Biochemist: A lone aspartate interrupts a largely hydrophobic strand in our target, a bacterial thioesterase. What meets it?

Structural biologist: A lysine from a 69-residue minibinder. All structures and binding effects here are a model's informed guesses, not measurements.

Biochemist: The target sequence is MARIKIELPQEFDFSTEIPLRISDINYGGHLGHDSVVSLTHEARVRFLREYGYSELNIEGSALIVSDLVVVYRSEAFYGETVKIDIAVCDFNKYGCDLVYRITDKETQREIARVKTGIVFFDYATKKVVNVPEKFKSLFASKDEYKITIV

The starting binder is GDEDLTVYVYEDDDGALVFEFEINGKPVSEKRVSLDDDDDDSEVALTIPNVIYEDDDGDMNLYPADLSF

Co-folded model of the target and the binder:
């Protein structure tokens, strides 16, 4: 199977730590692939809350996920705590990317990299809208990171 | 809805996977996923929860697709 490359930025905008729960563990005894997505979602919500936002309200618009890429690096187990770093990058007219690095807090082992493409949406009109200017101004100066497209 | 989504998947000349989306037989968007041969131990998953497209009226819309590859 061919591999997708997620390049990490030099700096992250947010970090959080999440202890793994038994419900995150699959029958094989390690962190489930679905659980990586759920942990990513939790981290994204925490990130937004840090700026007074929610997925339903970022300067009056909602956040909708348009794509999700996960690159799984290693397994994680019950009793471990993951650190999830988030960076906002690669703005376009309607959205941006969020890049996530998931590591084991104690060993620094890289567990996964995630990228979510997001767009901004107005539920009243049911249309995709432009990135809110204030949101862009908070993060666009760090737009030196690029996801390599080969 | 009443709309039909069709997805065509192929590899382009550069080795990238191309996903072309059609709604009711009309091409509406595409995604390209670039491949990196240097990382042969990693497992990759791609999910497209929503296809973003411009309709005949010029409005940008969502089609909830929930596609996984």
């Amino acid at each position: 199977m061919a591999r997708i490359k997620i390049e990490l930025p030099q700096e992250f905008d947010f970090s959080t730590e999440i202890p793994l729960r038994i419900s995150d563990i699959n029958y094989g005894g390690h962190l489930g692939h679905d659980s990586v997505v759920s942990l990513t979602h939790e981290a994204r919500v925490r990130f937004l809350r840090e700026y007074g936002y929610s997925e339903l309200n970022i300067e009056g618009s909602a956040l909708i996920v348009s794509d999700l890429v996960v690159v799984y690096r290693s397994e994680a187990f019950y009793g471990e705590t993951v650190k999830i770093d988030i960076a906002v990058c690669d703005f376009n007219k309607y959205g941006c990317d969020l890049v996530y690095r998931i590591t084991d807090k104690e060993t620094q082992r890289e567990i996964a990299r995630v990228k979510t493409g997001i767009v901004f949406f107005d539920y009243a009109t049911k249309k995709v809208v432009n990135v809110p200017e204030k949101f862009k101004s908070l993060f666009a100066s760090k737009d030196e990171y690029k996801i390599t497209i080969v | 809805g009443d709309e039909d989504l069709t997805v065509y998947v192929y590899e382009d000349d550069d080795g990238a996977l191309v996903f072309e989306f059609e709604i009711n037989g009309k091409p509406v968007s595409e995604k390209r996923v670039s491949l990196d041969d240097d990382d042969d131990d990693s497992e990759v998953a791609l999910t497209i929860p929503n296809v973003i497209y411009e309709d005949d009226d010029g409005d940008m819309n969502l089609y909830p697709a929930d596609l996984s590859f």

Binder Lys31, in strand 3, forms a salt bridge with that aspartate, target Asp67. Is this binder improved by Lys31Val?

Structural biologist: It appears not; predicted binding hardly changes. Valine cannot keep the bridge, which may therefore be dispensable, though the mutant's placement is uncertain.

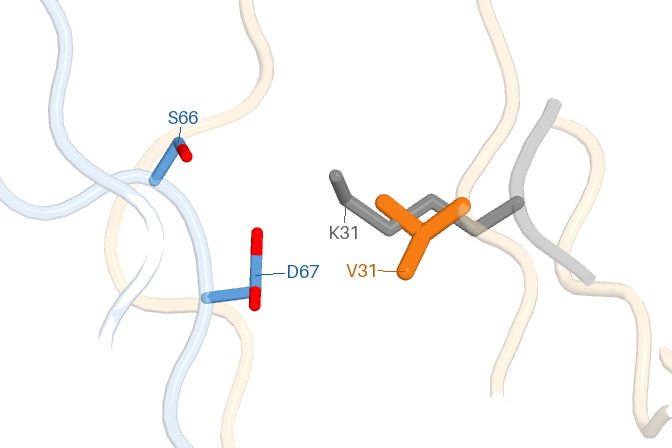
Lys31Val near target Ser66 and Asp67, with the old side chain gray, the new one orange and target residues blue. Each close-up shows one of several predicted models, with close polar atoms joined by dashes; the text follows the consensus of the predictions, so the two can differ.

Biochemist: Binder Leu62, in strand 6, rests against target Ile64 and Phe121. Tell me what Leu62Met does to affinity.

Structural biologist: It leaves predicted affinity about unchanged. The model cannot place this mutant reliably, but another flexible hydrophobic side chain may suit that greasy patch equally well.

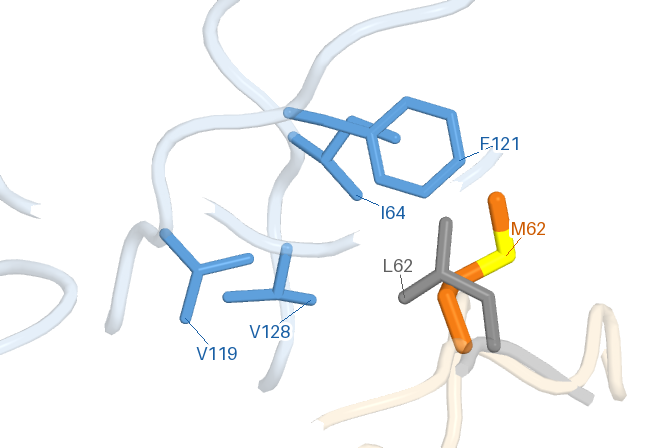
Leu62Met with target Ile64, Val119, Phe121 and Val128.

Biochemist: Binder Ile48, in strand 4, only grazes target Ser66 and Asp67. Does Ile48Ser reduce affinity?

Structural biologist: Yes, predicted affinity falls, and no dependable arrangement emerges. Such slight contacts hardly explain it; perhaps isoleucine supports the binder's own strand.

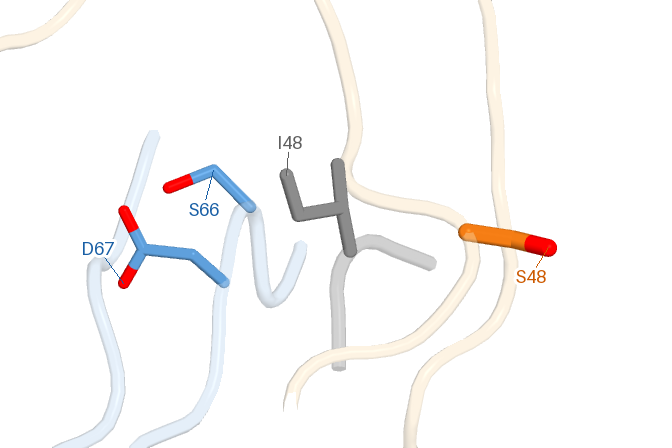
Ile48Ser beside target Ser66 and Asp67.

Biochemist: Binder Ile52, in strand 5, lies against target Ser66, Val119 and Val128. Would the Ile52His mutant outcompete the running best, still our starting design?

Structural biologist: No, it would plausibly lose. Its position is unresolved, but a polar ring probably suits those valines poorly.

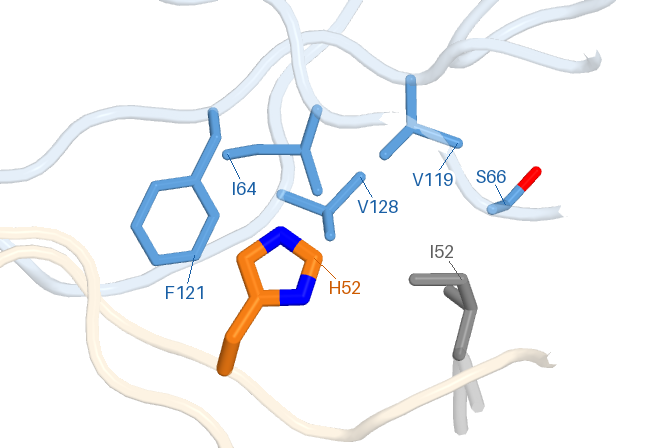
Ile52His, laid onto the earlier design's pose, with target Ser66, Val119 and Val128.

Biochemist: Binder Pro49, in the loop after strand 4, touches target Val65 and Asp67. Is Pro49Tyr worth synthesizing for tighter binding?

Structural biologist: Likely so; predicted binding improves, making this the running best. Tyrosine spans target Val65 through Leu68, and both it and binder Asn50 gain backbone hydrogen bonds with target Ser66, although a few contacts elsewhere disappear. The larger side chain probably helps, as may the backbone NH that proline lacks.

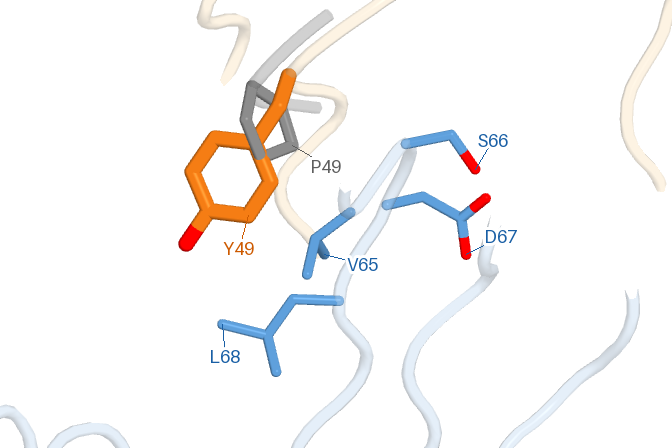
Pro49Tyr along target Val65, Ser66, Asp67 and Leu68.

Biochemist: Binder Leu46, in strand 4, brushes target Leu68 and Val69, while Tyr49 covers the stretch you just described. Is binding impaired by Leu46Gln+Tyr49Phe?

Structural biologist: Yes, severely in the prediction, with no trustworthy pose. Polar glutamine may be unwelcome beside those hydrophobic residues, or the tyrosine hydroxyl may matter. This pair cannot separate the two.

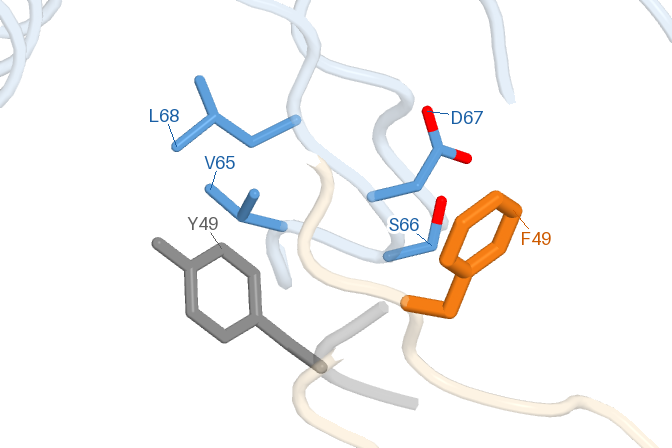
Tyr49Phe with target Val65, Ser66, Asp67 and Leu68.

Biochemist: Binder Glu11, in strand 1, has no persistent target contact. Does Glu11Lys improve the binder?

Structural biologist: Apparently not; predicted binding stays level. Lysine finds no steady partner either, which probably explains why the charge reversal matters little.

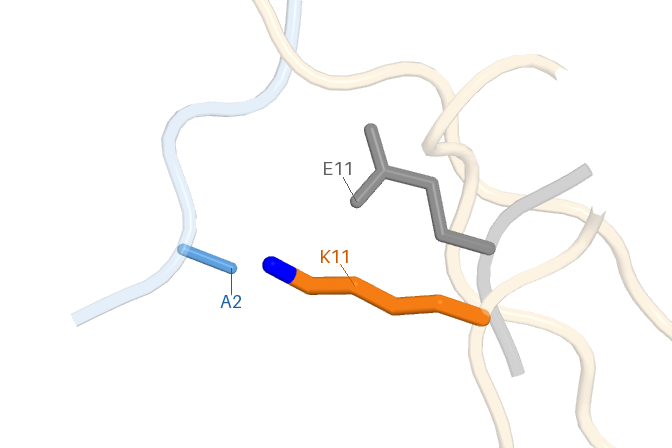
Glu11Lys with target Ala2.

Biochemist: In a binder loop, Asp39 forms a salt bridge with target Arg73 and a backbone hydrogen bond to target Arg3. What does Asp39Ser+Glu11Gln, which also alters that unengaged glutamate, do to affinity?

Structural biologist: It leaves modelled affinity about the same. Neither new residue holds a steady contact, so the bridge seems to add little, perhaps because water competes for it.

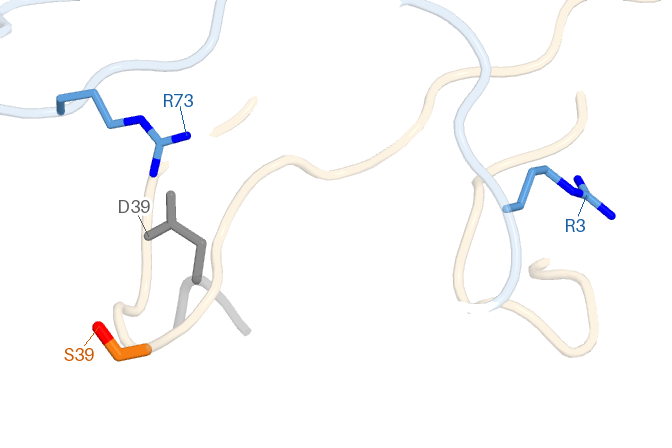
Asp39Ser with target Arg3 and Arg73.

Biochemist: Does Asp39Asn, at that same link to the two target arginines, reduce affinity?

Structural biologist: No, predicted affinity seems steady. Asparagine has no lasting contact, but binder Asp40 picks up target Arg73. This acidic loop can apparently supply a substitute.

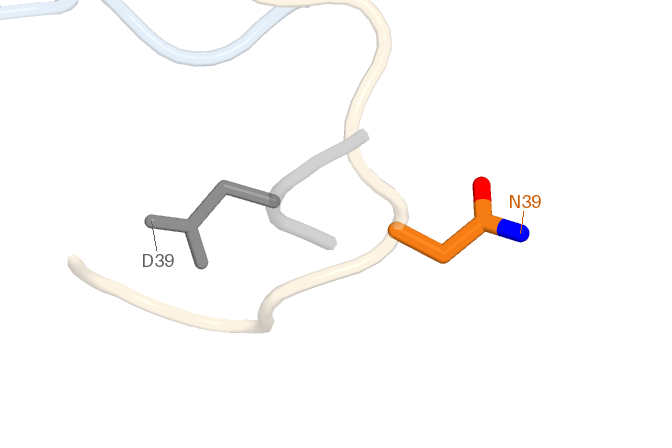
Asp39Asn, with the old binder laid onto the new pose and no target residue close enough to draw.

Biochemist: Binder Asn50, in strand 5, hydrogen-bonds to the backbone of target Val65 and pairs main chains with target Ser66. Would Asn50Leu outcompete the running best?

Structural biologist: No, it is predicted to lose badly, and its docking is uncertain. Leucine is similar in size but its side chain cannot hydrogen-bond, so the asparagine amide probably anchors this part of the interface.

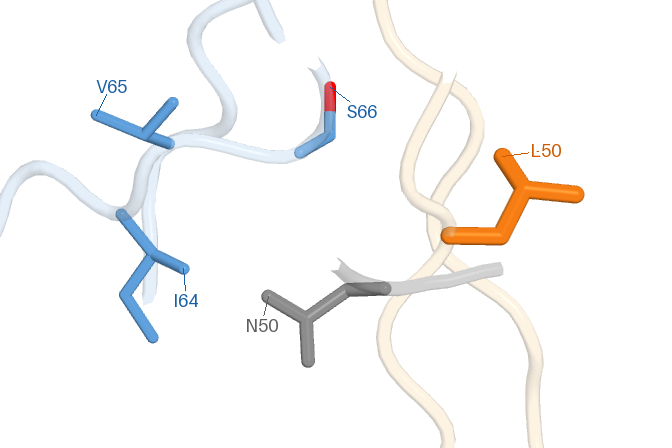
Asn50Leu, laid onto the earlier design's pose, with target Ile64, Val65 and Ser66.

Biochemist: Binder loop residue Asp36 pairs backbones with target Arg3 and touches target Lys5, while binder Ile52 now contacts target Val119. Is Asp36Glu+Ile52Val worth making?

Structural biologist: Probably not; predicted binding looks unchanged. Glutamate keeps the Lys5 contact without the backbone bond, and valine still reaches Val119. Preserving charge at one position and hydrophobicity at the other seems sufficient.

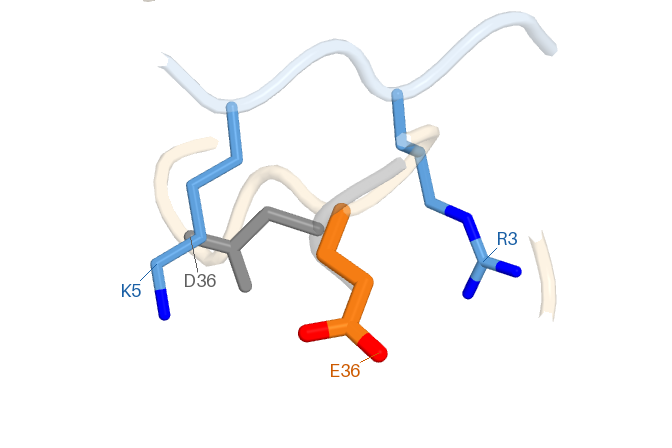
Asp36Glu beside target Arg3 and Lys5.

Biochemist: Is binding impaired by Asp39Ser alone, at the binder's link to target Arg3 and Arg73?

Structural biologist: No, the model suggests it is preserved. Serine leans on Arg3, and binder Asn50 gains contact with target Ser66. Again, position 39 appears not to need a charge.

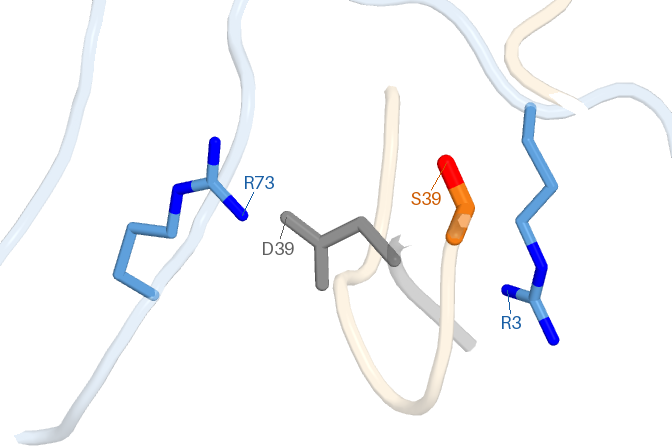
Asp39Ser on its own, with target Arg3 and Arg73.

Biochemist: Binder Tyr49 lies along target Val65 through Leu68, backbone-bonded to Ser66. Is the binder improved by Tyr49Gly?

Structural biologist: It appears not; predicted binding worsens and the pose becomes doubtful. Glycine also has a backbone NH, so that alone seems insufficient. Tyrosine's bulk, or its more restrained backbone, probably matters.

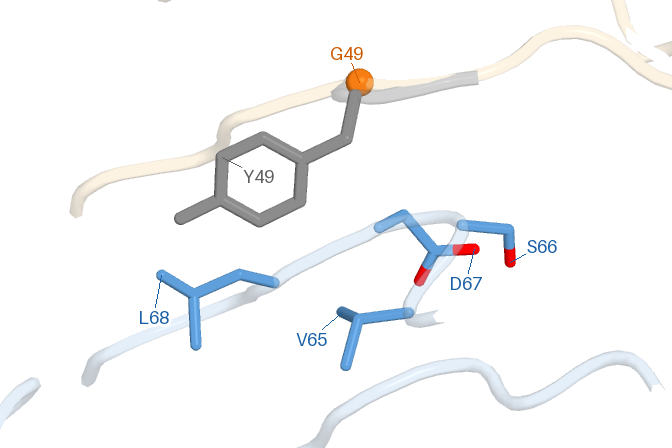
Tyr49Gly with target Val65, Ser66, Asp67 and Leu68.

Biochemist: Binder Val33, in strand 3, touches target Ile4, and binder Ala45, in strand 4, pairs backbones with target Val70. Tell me what Val33Leu+Ala45Ser does to affinity.

Structural biologist: It raises predicted affinity, and both edits enter the running best. Leucine reaches target Val69 as well as Ile4, while serine keeps the backbone bond. Fuller hydrophobic contact is a plausible reason, but neither edit can be credited alone.

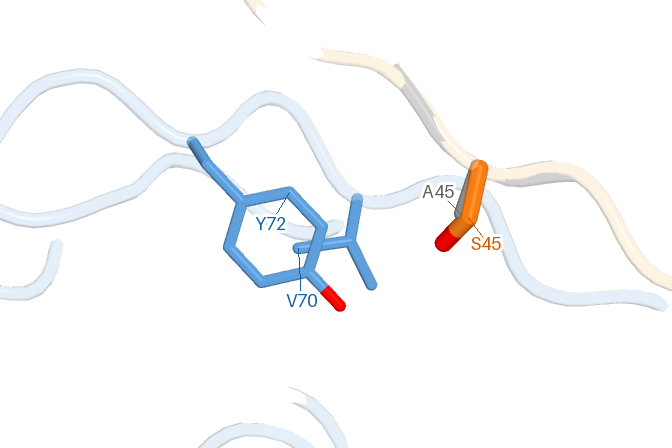
Ala45Ser beside target Val70 and Tyr72.

Biochemist: Binder Leu46 makes only glancing contact with target Leu68 and Val69. Does Leu46Val reduce affinity?

Structural biologist: No, predicted affinity increases, and we carry the edit forward. Valine settles against Val69. Its beta-branched shape favors strands, so it may steady the pairing while staying hydrophobic, unlike the earlier glutamine.

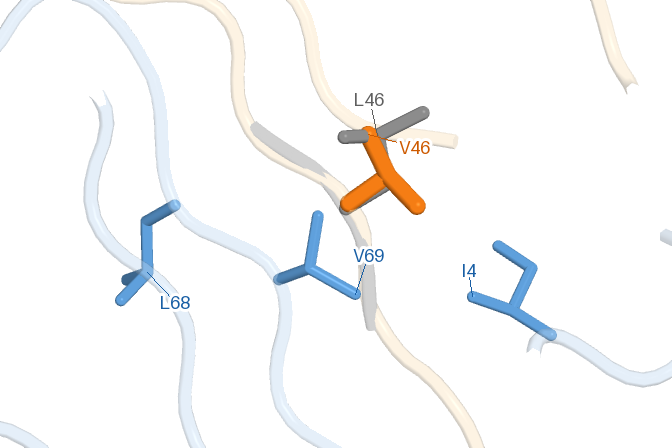
Leu46Val with target Ile4, Leu68 and Val69.

Biochemist: Binder Ser34, in strand 3, pairs backbones with target Lys5, and binder Asp40, in the loop, just skims target Arg3. Would Ser34Glu+Asp40Pro outcompete the running best?

Structural biologist: Plausibly not; they look evenly matched. Glutamate keeps the backbone bond, which needs no particular side chain, and proline nestles against Arg3. Binder Lys31 loses a salt bridge to target Asp97, so small gains and losses may cancel.

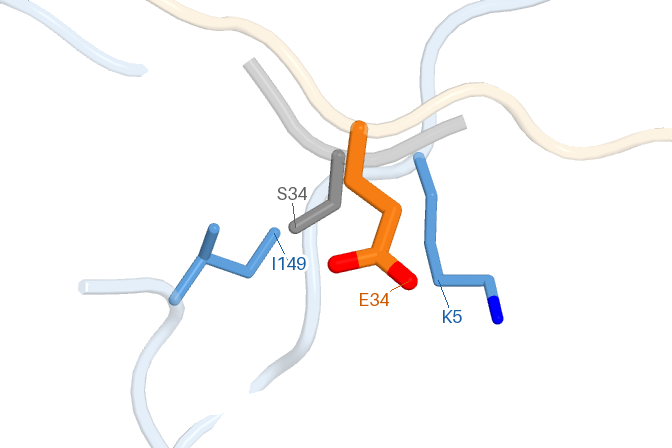
Ser34Glu with target Lys5 and Ile149.

Biochemist: Binder Asp36 contacts target Lys5 and the Arg3 backbone, and binder Ser45 bonds to the target's Val70 backbone. Is Asp36Gly+Ser45Thr worth synthesizing?

Structural biologist: Likely so; predicted binding improves, and this becomes the running best. Both backbone bonds survive, and threonine adds contact with target Tyr72, while the Lys5 contact and binder Asp39's bridge to target Arg73 go. Threonine may suit the strand and glycine may relax the loop, but their contributions are not separated.

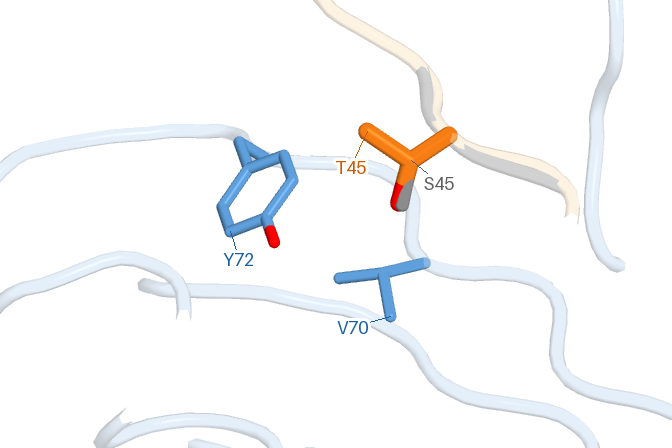
Ser45Thr beside target Val70 and Tyr72.

Biochemist: Which design comes out best overall?

Structural biologist: That one, carrying Val33Leu+Asp36Gly+Ala45Thr+Leu46Val+Pro49Tyr. It is predicted to bind far better than the start, with a confidently modelled interface.

Its sequence is GDEDLTVYVYEDDDGALVFEFEINGKPVSEKRLSLGDDDDDSEVTVTIYNVIYEDDDGDMNLYPADLSF

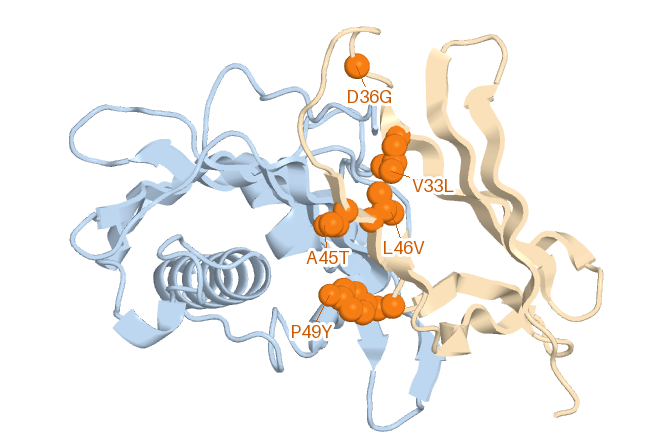
The whole final complex, with the target pale blue, the binder pale orange and side chains that differ from the start as orange spheres.

Biochemist: So what does this target want from a binder?

Structural biologist: The predictions favor a strand paired along target Ser66 to Tyr72, through backbone bonds from binder positions 43, 45, 47, 49 and 50. They favor tyrosine at 49, asparagine at 50 and valine at 46, with threonine at 45 and leucine at 33 supported only as parts of paired edits.

On one flank, binder Ser34 and Gly36 bond to the backbone of target Lys5 and Arg3. On the other, aliphatic side chains at binder 52 and 62, alongside Met60, cover target Ile64, Val119, Phe121 and Val128. The charges at binder 11 and 39 look negotiable.

The predictions argue against serine at 48, glycine or proline at 49, leucine at 50, histidine at 52, and glutamine at 46 combined with phenylalanine at 49.